# Substitutions in a minibinder against a DUF3846 domain-containing protein

The target is a DUF3846 domain-containing protein.

Target sequence: MLSTVIFADGAQKNVEPSNGTDFSLEELRGFVGGHIELVRLSKSQVMVVNEEGKVYDLPQNENATMLVNIAGIRDVIVGNVLVCDINKIK

Starting binder sequence: MTYEEFMERLRERFPDEIPDSEEIGEIFALLLAFARENLPDANEDVLLTFHLIFGNNEYGLSAEEVERRFRATMAAQ

A model of the two together, with the target as the first chain:
């Protein structure tokens, strides 16, 4: 099961839900540093981003931006993000 | 090159709507090269994610099939 935090500086870290099945809202907020927004990448993959990242002028995330671009989304992603299977988000 | 330019060239080379198994293997190798050029610090999990998004969205491949083909592509390096 693929769950990865992608940091804006290019670092990457594998993570798992503490309950073993799905991420709590508190965990998701911790990963992105604020309130969350979901971006659908595919039928099985979602990206969790900071809802207010552009308001807070968070740094651009080059890897996350490319991932949404290949999903057909023409946007710039900022801040740290989580990419995971949609089944891990409730 | 941009992802749009990559896709334009890919569709010219593989014009059929549903590529066969051998063609998917070639496509995944090209996608890996593209990903490495455009995501230079990406680890294997990010590269797999890249292939998962692509394979599901462009050809409707299941996550299991994409992972199997991605692993084969990596092993062929």
């Amino acid at each position: 099961m693929l769950s990865t935090v992608i940091f804006a500086d290019g670092a990457q870290k594998n993570v798992e839900p503490s309950n073993g099945t799905d991420f709590s809202l508190e965990e998701l907020r911790g990963f992105v540093g604020g309130h969350i927004e979901l971006v659908r990448l595919s039928k099985s993959q979602v990206m969790v981003v900071n809802e207010e990242g552009k308001v807070y002028d968070l740094p651009q995330n080059e890897n996350a931006t490319m991932l949404v671009n290949i999903a057909g989304i023409r946007d710039v992603i900022v801040g740290n993000v989580l990419v995971c299977d949609i089944n891990k988000i409730k | 090159m941009t992802y749009e330019e990559f896709m334009e060239r890919l569709r010219e080379r593989f014009p059929d709507e549903i590529p066969d198994s051998e063609e998917i293997g070639e496509i995944f190798a090209l996608l890996l090269a593209f990903a490495r050029e455009n995501l230079p610090d990406a680890n294997e999990d990010v590269l797999l994610t890249f292939h998962l998004i692509f394979g599901n969205n462009e050809y409707g491949l299941s996550a299991e099939e994409v992972e199997r083909r991605f692993r084969a592509t990596m092993a062929a390096q």

All structures and outcomes here are computed predictions, not laboratory measurements.

## 1. N57F

The starting sequence is the first working design. In its third helix, N57F replaces an asparagine that hydrogen-bonds to the backbone of target Leu41 and rests against target Ser42. The mutant is a far poorer predicted binder and is set aside. No reliable bound arrangement emerges, plausibly because phenylalanine adds bulk and cannot supply the hydrogen bond.

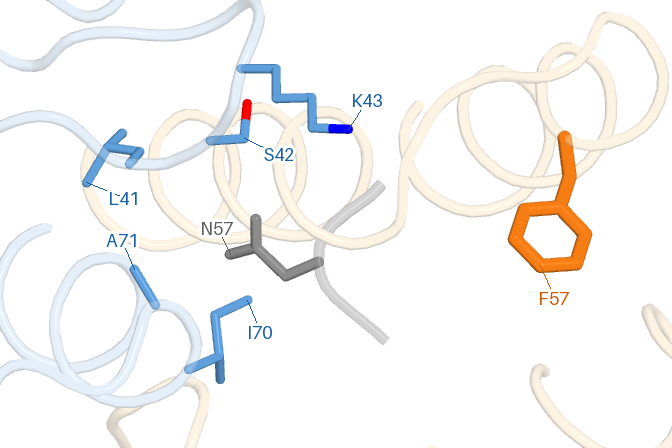
N57F overlaid on the earlier pose near target Leu41 and Ser42, with the old side chain gray, the new one orange and target residues blue. Dashes in these pictures mark polar contacts in a single prediction; only those that persist from model to model count as bonds in the text.

## 2. A33E and T49S

Binder Ala33, in helix 2, has no consistent target contact, while Thr49, in helix 3, touches target Leu67. Together, A33E and T49S give a much poorer predicted binder, which is dropped. Its placement on the target is uncertain. Losing threonine's methyl group may loosen the packing, but the new glutamate could also be responsible.

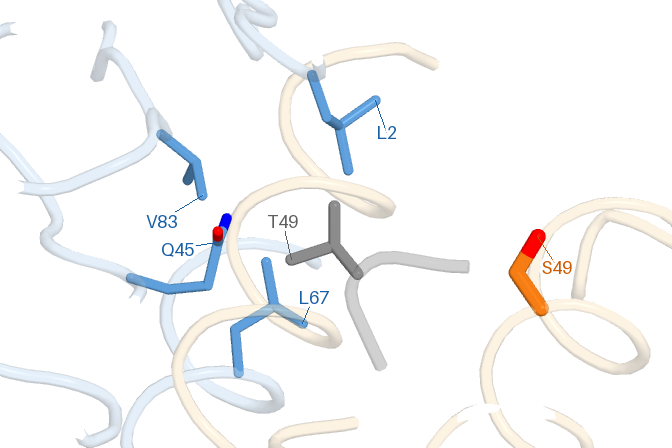
T49S overlaid on the earlier pose, near target Leu67 and Val83.

## 3. D45W

Early in binder helix 3, Asp45 lies against target Leu2 and hydrogen-bonds to target Asn14. With tryptophan here, the mutant is a far poorer predicted binder, so aspartate stays. The complex cannot be modelled with confidence. A large indole ring probably fits badly where a short polar group meets its partner.

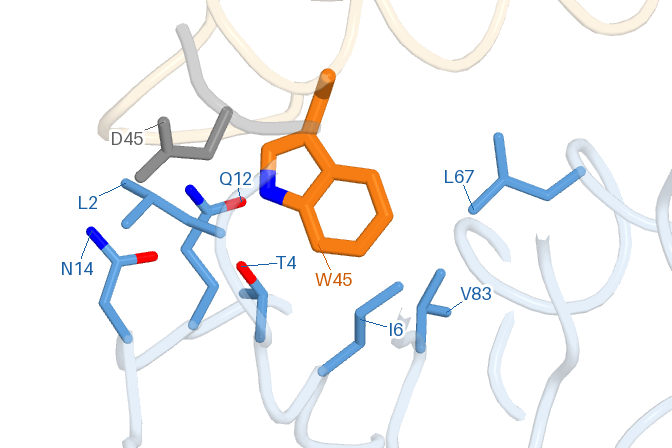
D45W among target residues including Leu2, Thr4 and Asn14.

## 4. Y3F and T49F

Y3F removes the hydroxyl from a helix 1 tyrosine that contacts target Ile70, and T49F enlarges the binder residue beside target Leu67. The result is a much poorer predicted binder, and neither substitution is kept. No dependable pose is found. Crowding at position 49 is a reasonable suspicion, although this pair cannot establish it.

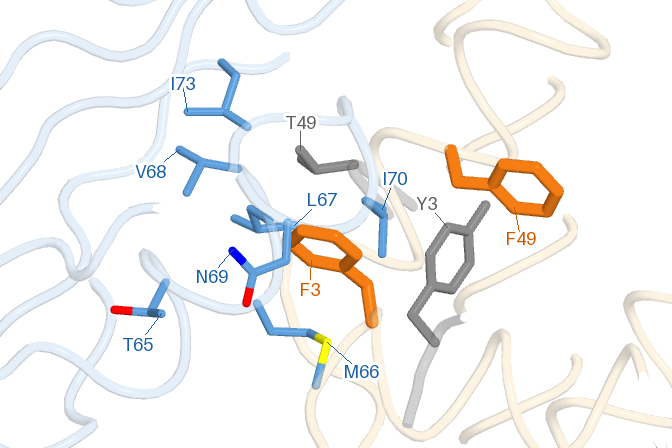
T49F and Y3F superimposed on the earlier pose, with target Leu67 and Ile70.

## 5. T49L

T49L alone changes the binder threonine that meets target Leu67. This mutant is also a far poorer predicted binder and is discarded. Its contacts cannot be assigned reliably. Leucine offers more hydrophobic surface, so the outcome suggests that threonine's compact, branched shape or its hydroxyl matters more than greasiness.

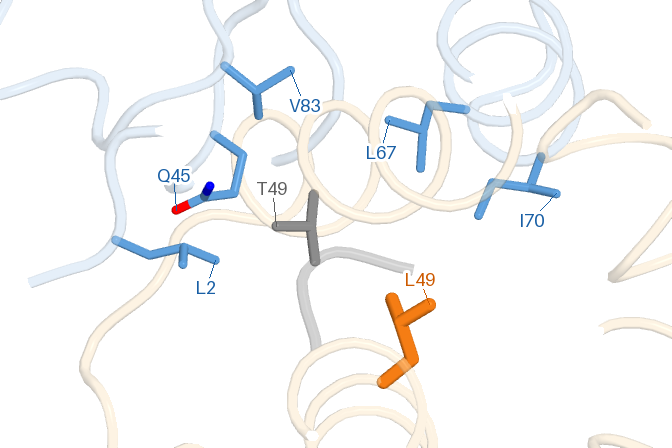
T49L on the earlier pose, near target Leu2, Leu67 and Val83.

## 6. F50Y

Phe50, in binder helix 3, sits against Met66, Leu67 and Ile70 on a target helix. Adding a hydroxyl through F50Y makes a much poorer predicted binder, and the working design stands. The mutant has no well-defined pose. The hydroxyl may lack room, or a hydrogen-bond partner, on this nonpolar patch.

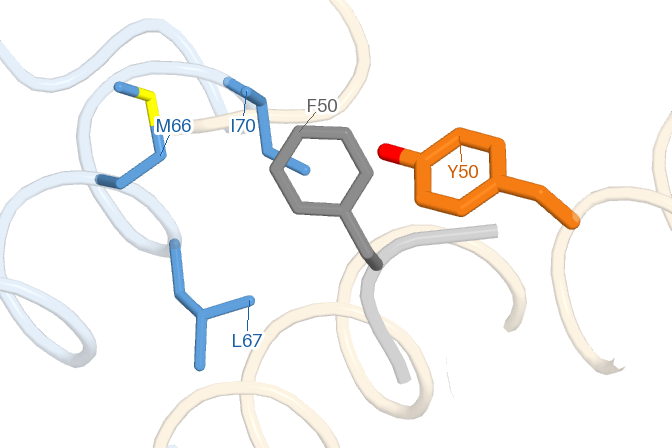
F50Y overlaid on the earlier pose, beside target Met66, Leu67 and Ile70.

## 7. A42D and V46M

Binder Ala42, in the loop before helix 3, only grazes target Gln12, while Val46, within that helix, contacts target Ile6 and Gln12. The mutant carrying A42D and V46M is a far poorer predicted binder and is not retained. Its docking is uncertain. Methionine may be too long to lie against the target strands, or the added charge may disturb the binder loop.

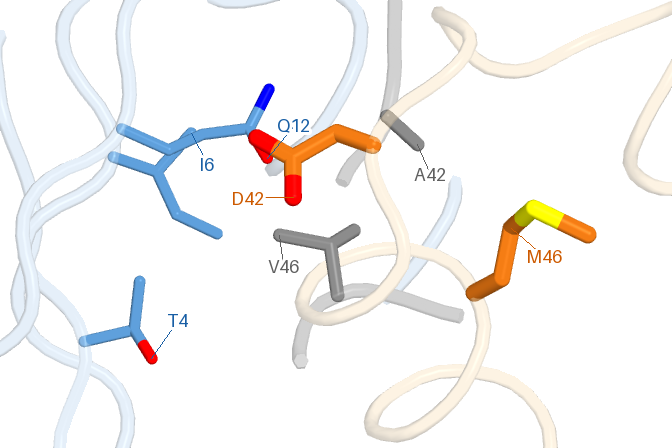
V46M and A42D on the earlier pose, with target Thr4, Ile6 and Gln12.

## 8. I53V

Ile53, in binder helix 3, nestles among target Leu41, Leu67, Ile70 and Ala71. I53V shortens it by one carbon. A much poorer predicted binder results, so isoleucine remains.

Valine still reaches target Leu41 and Ala71 but loses Leu67 and Ile70. The binder also shifts, separating its Asn38 from target Met66 and its Asp45 from target Leu2. Filling this hydrophobic hollow appears to help seat the whole interface.

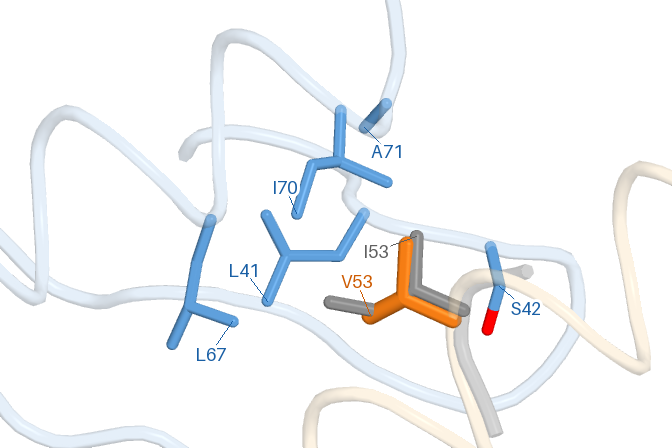
I53V among target Leu41, Leu67, Ile70 and Ala71.

## 9. E4Q and N38F

E4Q neutralizes a helix 1 glutamate that forms a salt bridge with target Arg74. N38F replaces a helix 2 asparagine that touches target Met66. The combination is a far poorer predicted binder and is set aside. Without a trustworthy pose or separate mutants, the lost charge and the added ring remain equally possible causes.

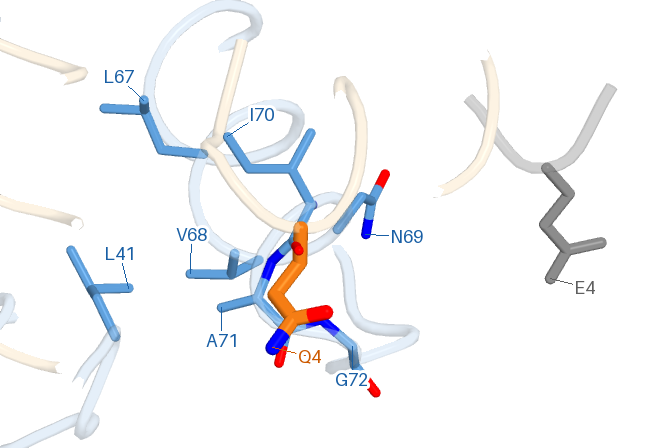
E4Q superimposed on the earlier pose, near target Asn69, Ile70 and Ala71.

## 10. D41I

Binder Asp41, a loop residue, hydrogen-bonds through its backbone to target Gln12. Substituting isoleucine yields a much poorer predicted binder, which is dropped. No convincing complex is obtained. The original contact does not explain this, since isoleucine has the same backbone groups; perhaps its branched side chain disfavors the loop's shape.

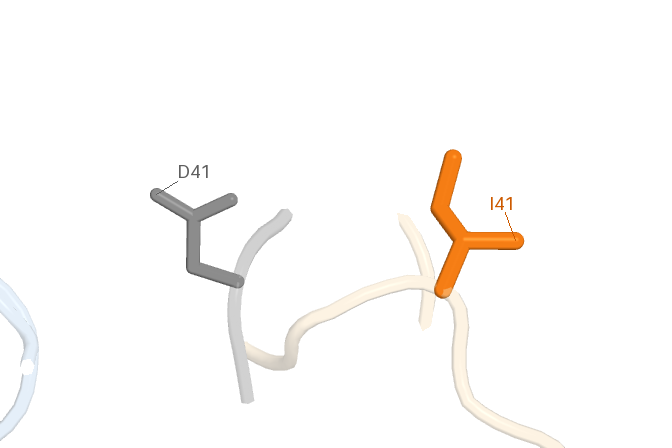
D41I overlaid on the earlier pose, with no target residue close enough to draw.

## 11. N43Q and L52N

Binder Asn43, in the same loop, lies against target Gln12 and hydrogen-bonds to it through both backbone and side chain. Binder Leu52, in helix 3, contacts target Gln45. With N43Q and L52N, the mutant is a far poorer predicted binder, and both are rejected. Its position is unresolved. The longer amide could misalign the loop, or losing leucine could weaken the packing.

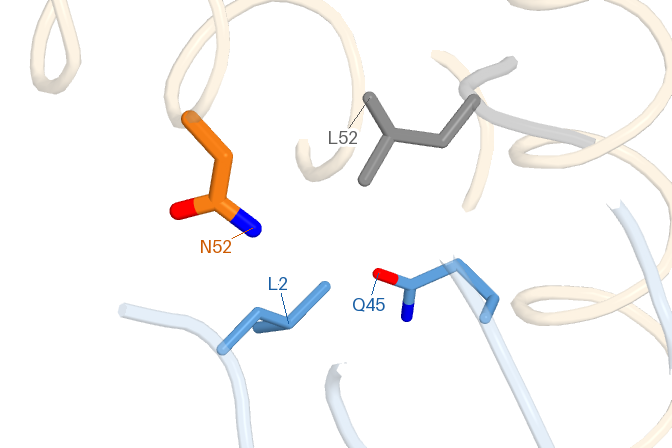
L52N on the earlier pose, beside target Leu2 and Gln45.

## 12. N56E

Near the end of binder helix 3, Asn56 touches target Ser42 and Lys43 and hydrogen-bonds to the latter's backbone. N56E produces a far better predicted binder, which becomes the working design.

Glu56 hydrogen-bonds to the side chains of target Ser42 and Ser44 and to the backbone of target Lys43 and Ser44. Elsewhere, binder Leu48 trades target Leu2 for Met1, which binder Leu52 now also touches. Glutamate's reach and charge probably suit this loop, where hydroxyls and backbone NH groups can donate to a carboxylate.

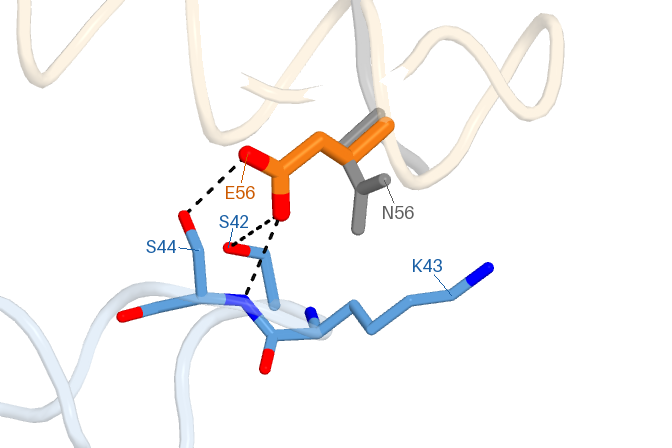
N56E beside target Ser42, Lys43 and Ser44.

## 13. A63K

Ala63, in binder helix 4, only brushes target Ser44. With lysine here, the mutant is about as good a predicted binder as the working design, which stays unchanged. Lys63 rests against target Ser44 and forms a salt bridge with target Asp85, while binder Thr49 loses contact with target Leu67. These changes may cancel, or the bridge may add little because water competes for its charges.

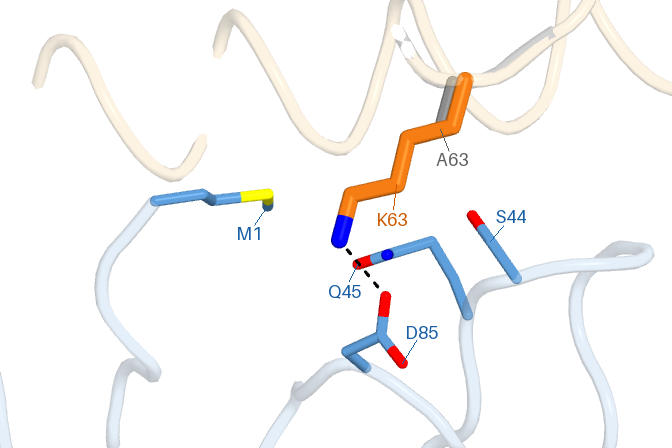
A63K with target Met1, Ser44, Gln45 and Asp85.

## 14. D45S and F50A

In the working design, Asp45 hydrogen-bonds to target Asn14, and Phe50 covers target Met66, Leu67 and Ile70. D45S and F50A shrink both side chains. The mutant is a better predicted binder, and both substitutions join N56E in the working design.

Ser45 keeps the bond to target Asn14, while Ala50 scarcely reaches the target. Other binder residues gain contacts: Tyr3 with target Asn69, Phe34 with target Met66, and Leu39 with target Leu67. Removing the ring may let these neighbors settle closer, which would also fit crowding in F50Y. Neither substitution is tested alone, so the credit cannot be divided.

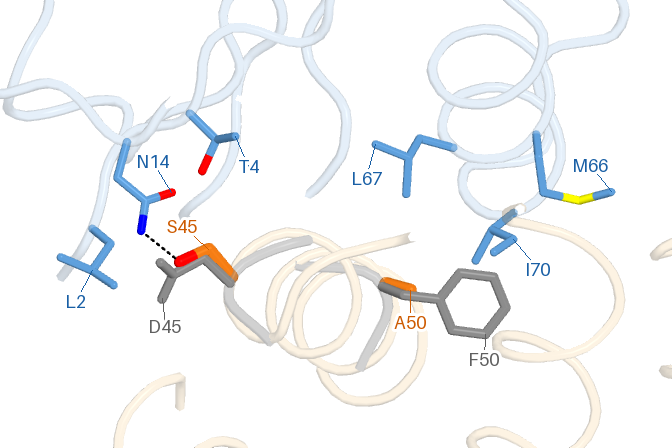
D45S and F50A with target Asn14, Met66, Leu67 and Ile70.

## 15. S45A

S45A removes the binder hydroxyl that bonds to target Asn14. This small change makes a far poorer predicted binder, so serine is retained. No reliable pose remains. Aspartate and serine both form the bond, whereas alanine and tryptophan both fare badly, suggesting that position 45 needs a short hydrogen-bonding side chain.

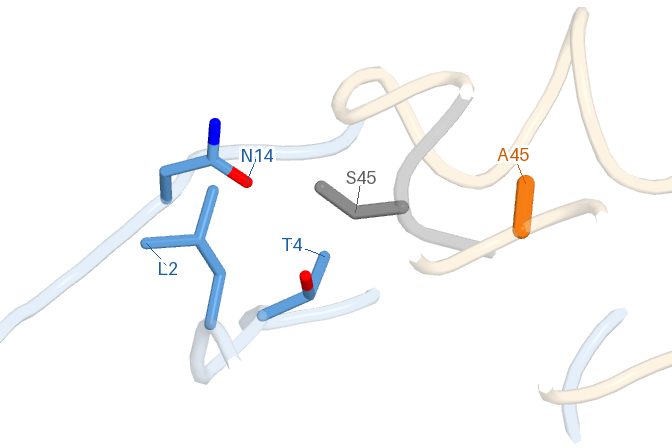
S45A near target Leu2, Thr4 and Asn14.

## 16. Y3F and N43S

Binder Tyr3 now touches target Asn69 and Ile70. Binder Asn43 lies against target Gln12, bonds to it through the backbone, and also bonds to target Asn14. Y3F with N43S gives a comparable predicted binder, and the working design is kept.

Phe3 preserves the ring's contacts. Ser43 keeps the backbone bond and directs its side chain to target Gln12 instead of Asn14. The tyrosine hydroxyl seems dispensable here, which points toward T49F as the difficulty in mutant 4.

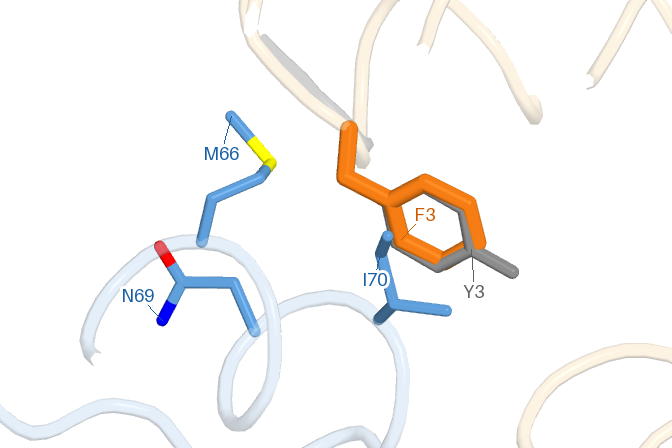
Y3F beside target Met66, Asn69 and Ile70.

## 17. N43A and I53M

N43A removes the binder amide beside target Gln12 and Asn14. I53M places an unbranched chain where isoleucine meets target Leu41, Leu67, Ile70 and Ala71. The pair makes a poorer predicted binder and is not carried forward.

Ala43 retains only the backbone bond, and Met53 exchanges target Ala71 for Ser42. Binder Glu4 gains packing against target Arg74, as does binder Val46 against target Leu67, but binder Tyr3 and Thr49 lose target Asn69 and Val83, respectively. Either the missing polar group or the altered hydrophobic fit could account for the decline.

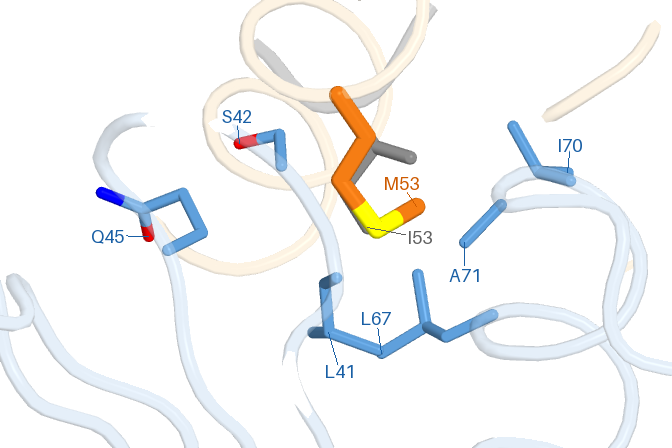
I53M among target Leu41, Ser42, Leu67, Ile70 and Ala71.

## 18. L52I and E56D

L52I moves the branch point of the binder side chain touching target Gln45. E56D shortens the one that hydrogen-bonds to target Ser42, Lys43 and Ser44. This mutant is a much poorer predicted binder and is discarded.

The pose shifts: Ile52 meets target Met1, and Asp56 makes no lasting contact. Binder Leu39 also loses target Leu67, and binder Asn43 loses its bond to target Asn14. Aspartate probably falls short of the loop despite its matching charge, although L52I may contribute.

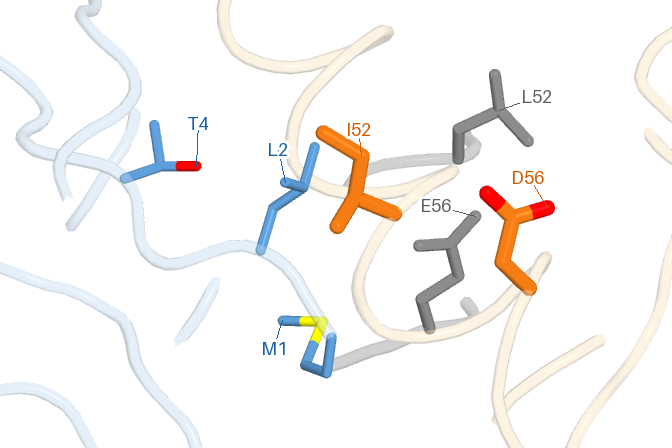
E56D and L52I with the old binder overlaid on the new pose, showing target Met1, Leu2 and Thr4.

## What the target wants from a binder

The best design of the series is mutant 14, which carries D45S, F50A and N56E. It is a far better predicted binder than the start, and its interface is modelled with confidence.

Final binder sequence: MTYEEFMERLRERFPDEIPDSEEIGEIFALLLAFARENLPDANESVLLTAHLIFGENEYGLSAEEVERRFRATMAAQ

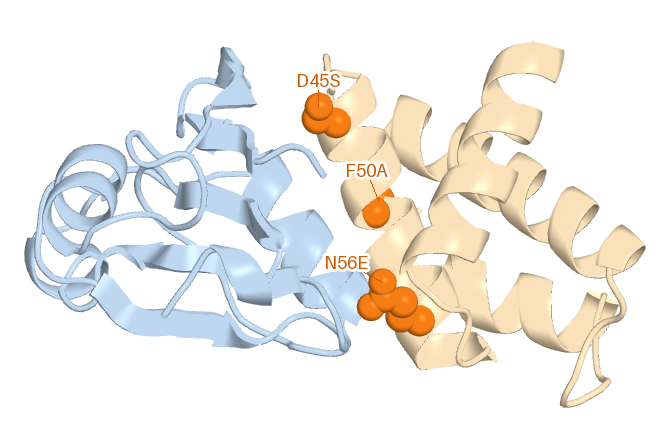
The final complex, with the target pale blue, the binder pale orange and the side chains from D45S, F50A and N56E as orange spheres.

The predictions favor a binder helix with polar anchors at both ends. At one end, a short side chain such as Ser45 hydrogen-bonds to target Asn14. At the other, Glu56 reaches the target loop from Ser42 to Ser44, and Asn57 bonds to the backbone of target Leu41.

Between these anchors, fit appears to matter more than bulk. Binder Ile53 fills the hollow formed by target Leu41, Leu67, Ile70 and Ala71, while compact Thr49 meets target Leu67 and Val83. Alanine serves at binder position 50, at least alongside Ser45, with Phe34, Leu39 and an aromatic residue at position 3 covering the target helix. The binder loop holds target Gln12 through the backbones of Asp41 and Asn43. Binder Glu4, Asn38, Val46 and Leu52 also seem worth keeping, though the evidence comes only from paired substitutions.

The predictions disfavor large hydrophobic replacements at binder positions 41, 45, 49 and 57, alanine at 45, tyrosine at 50, valine at 53 and, less certainly, a shorter acid at 56.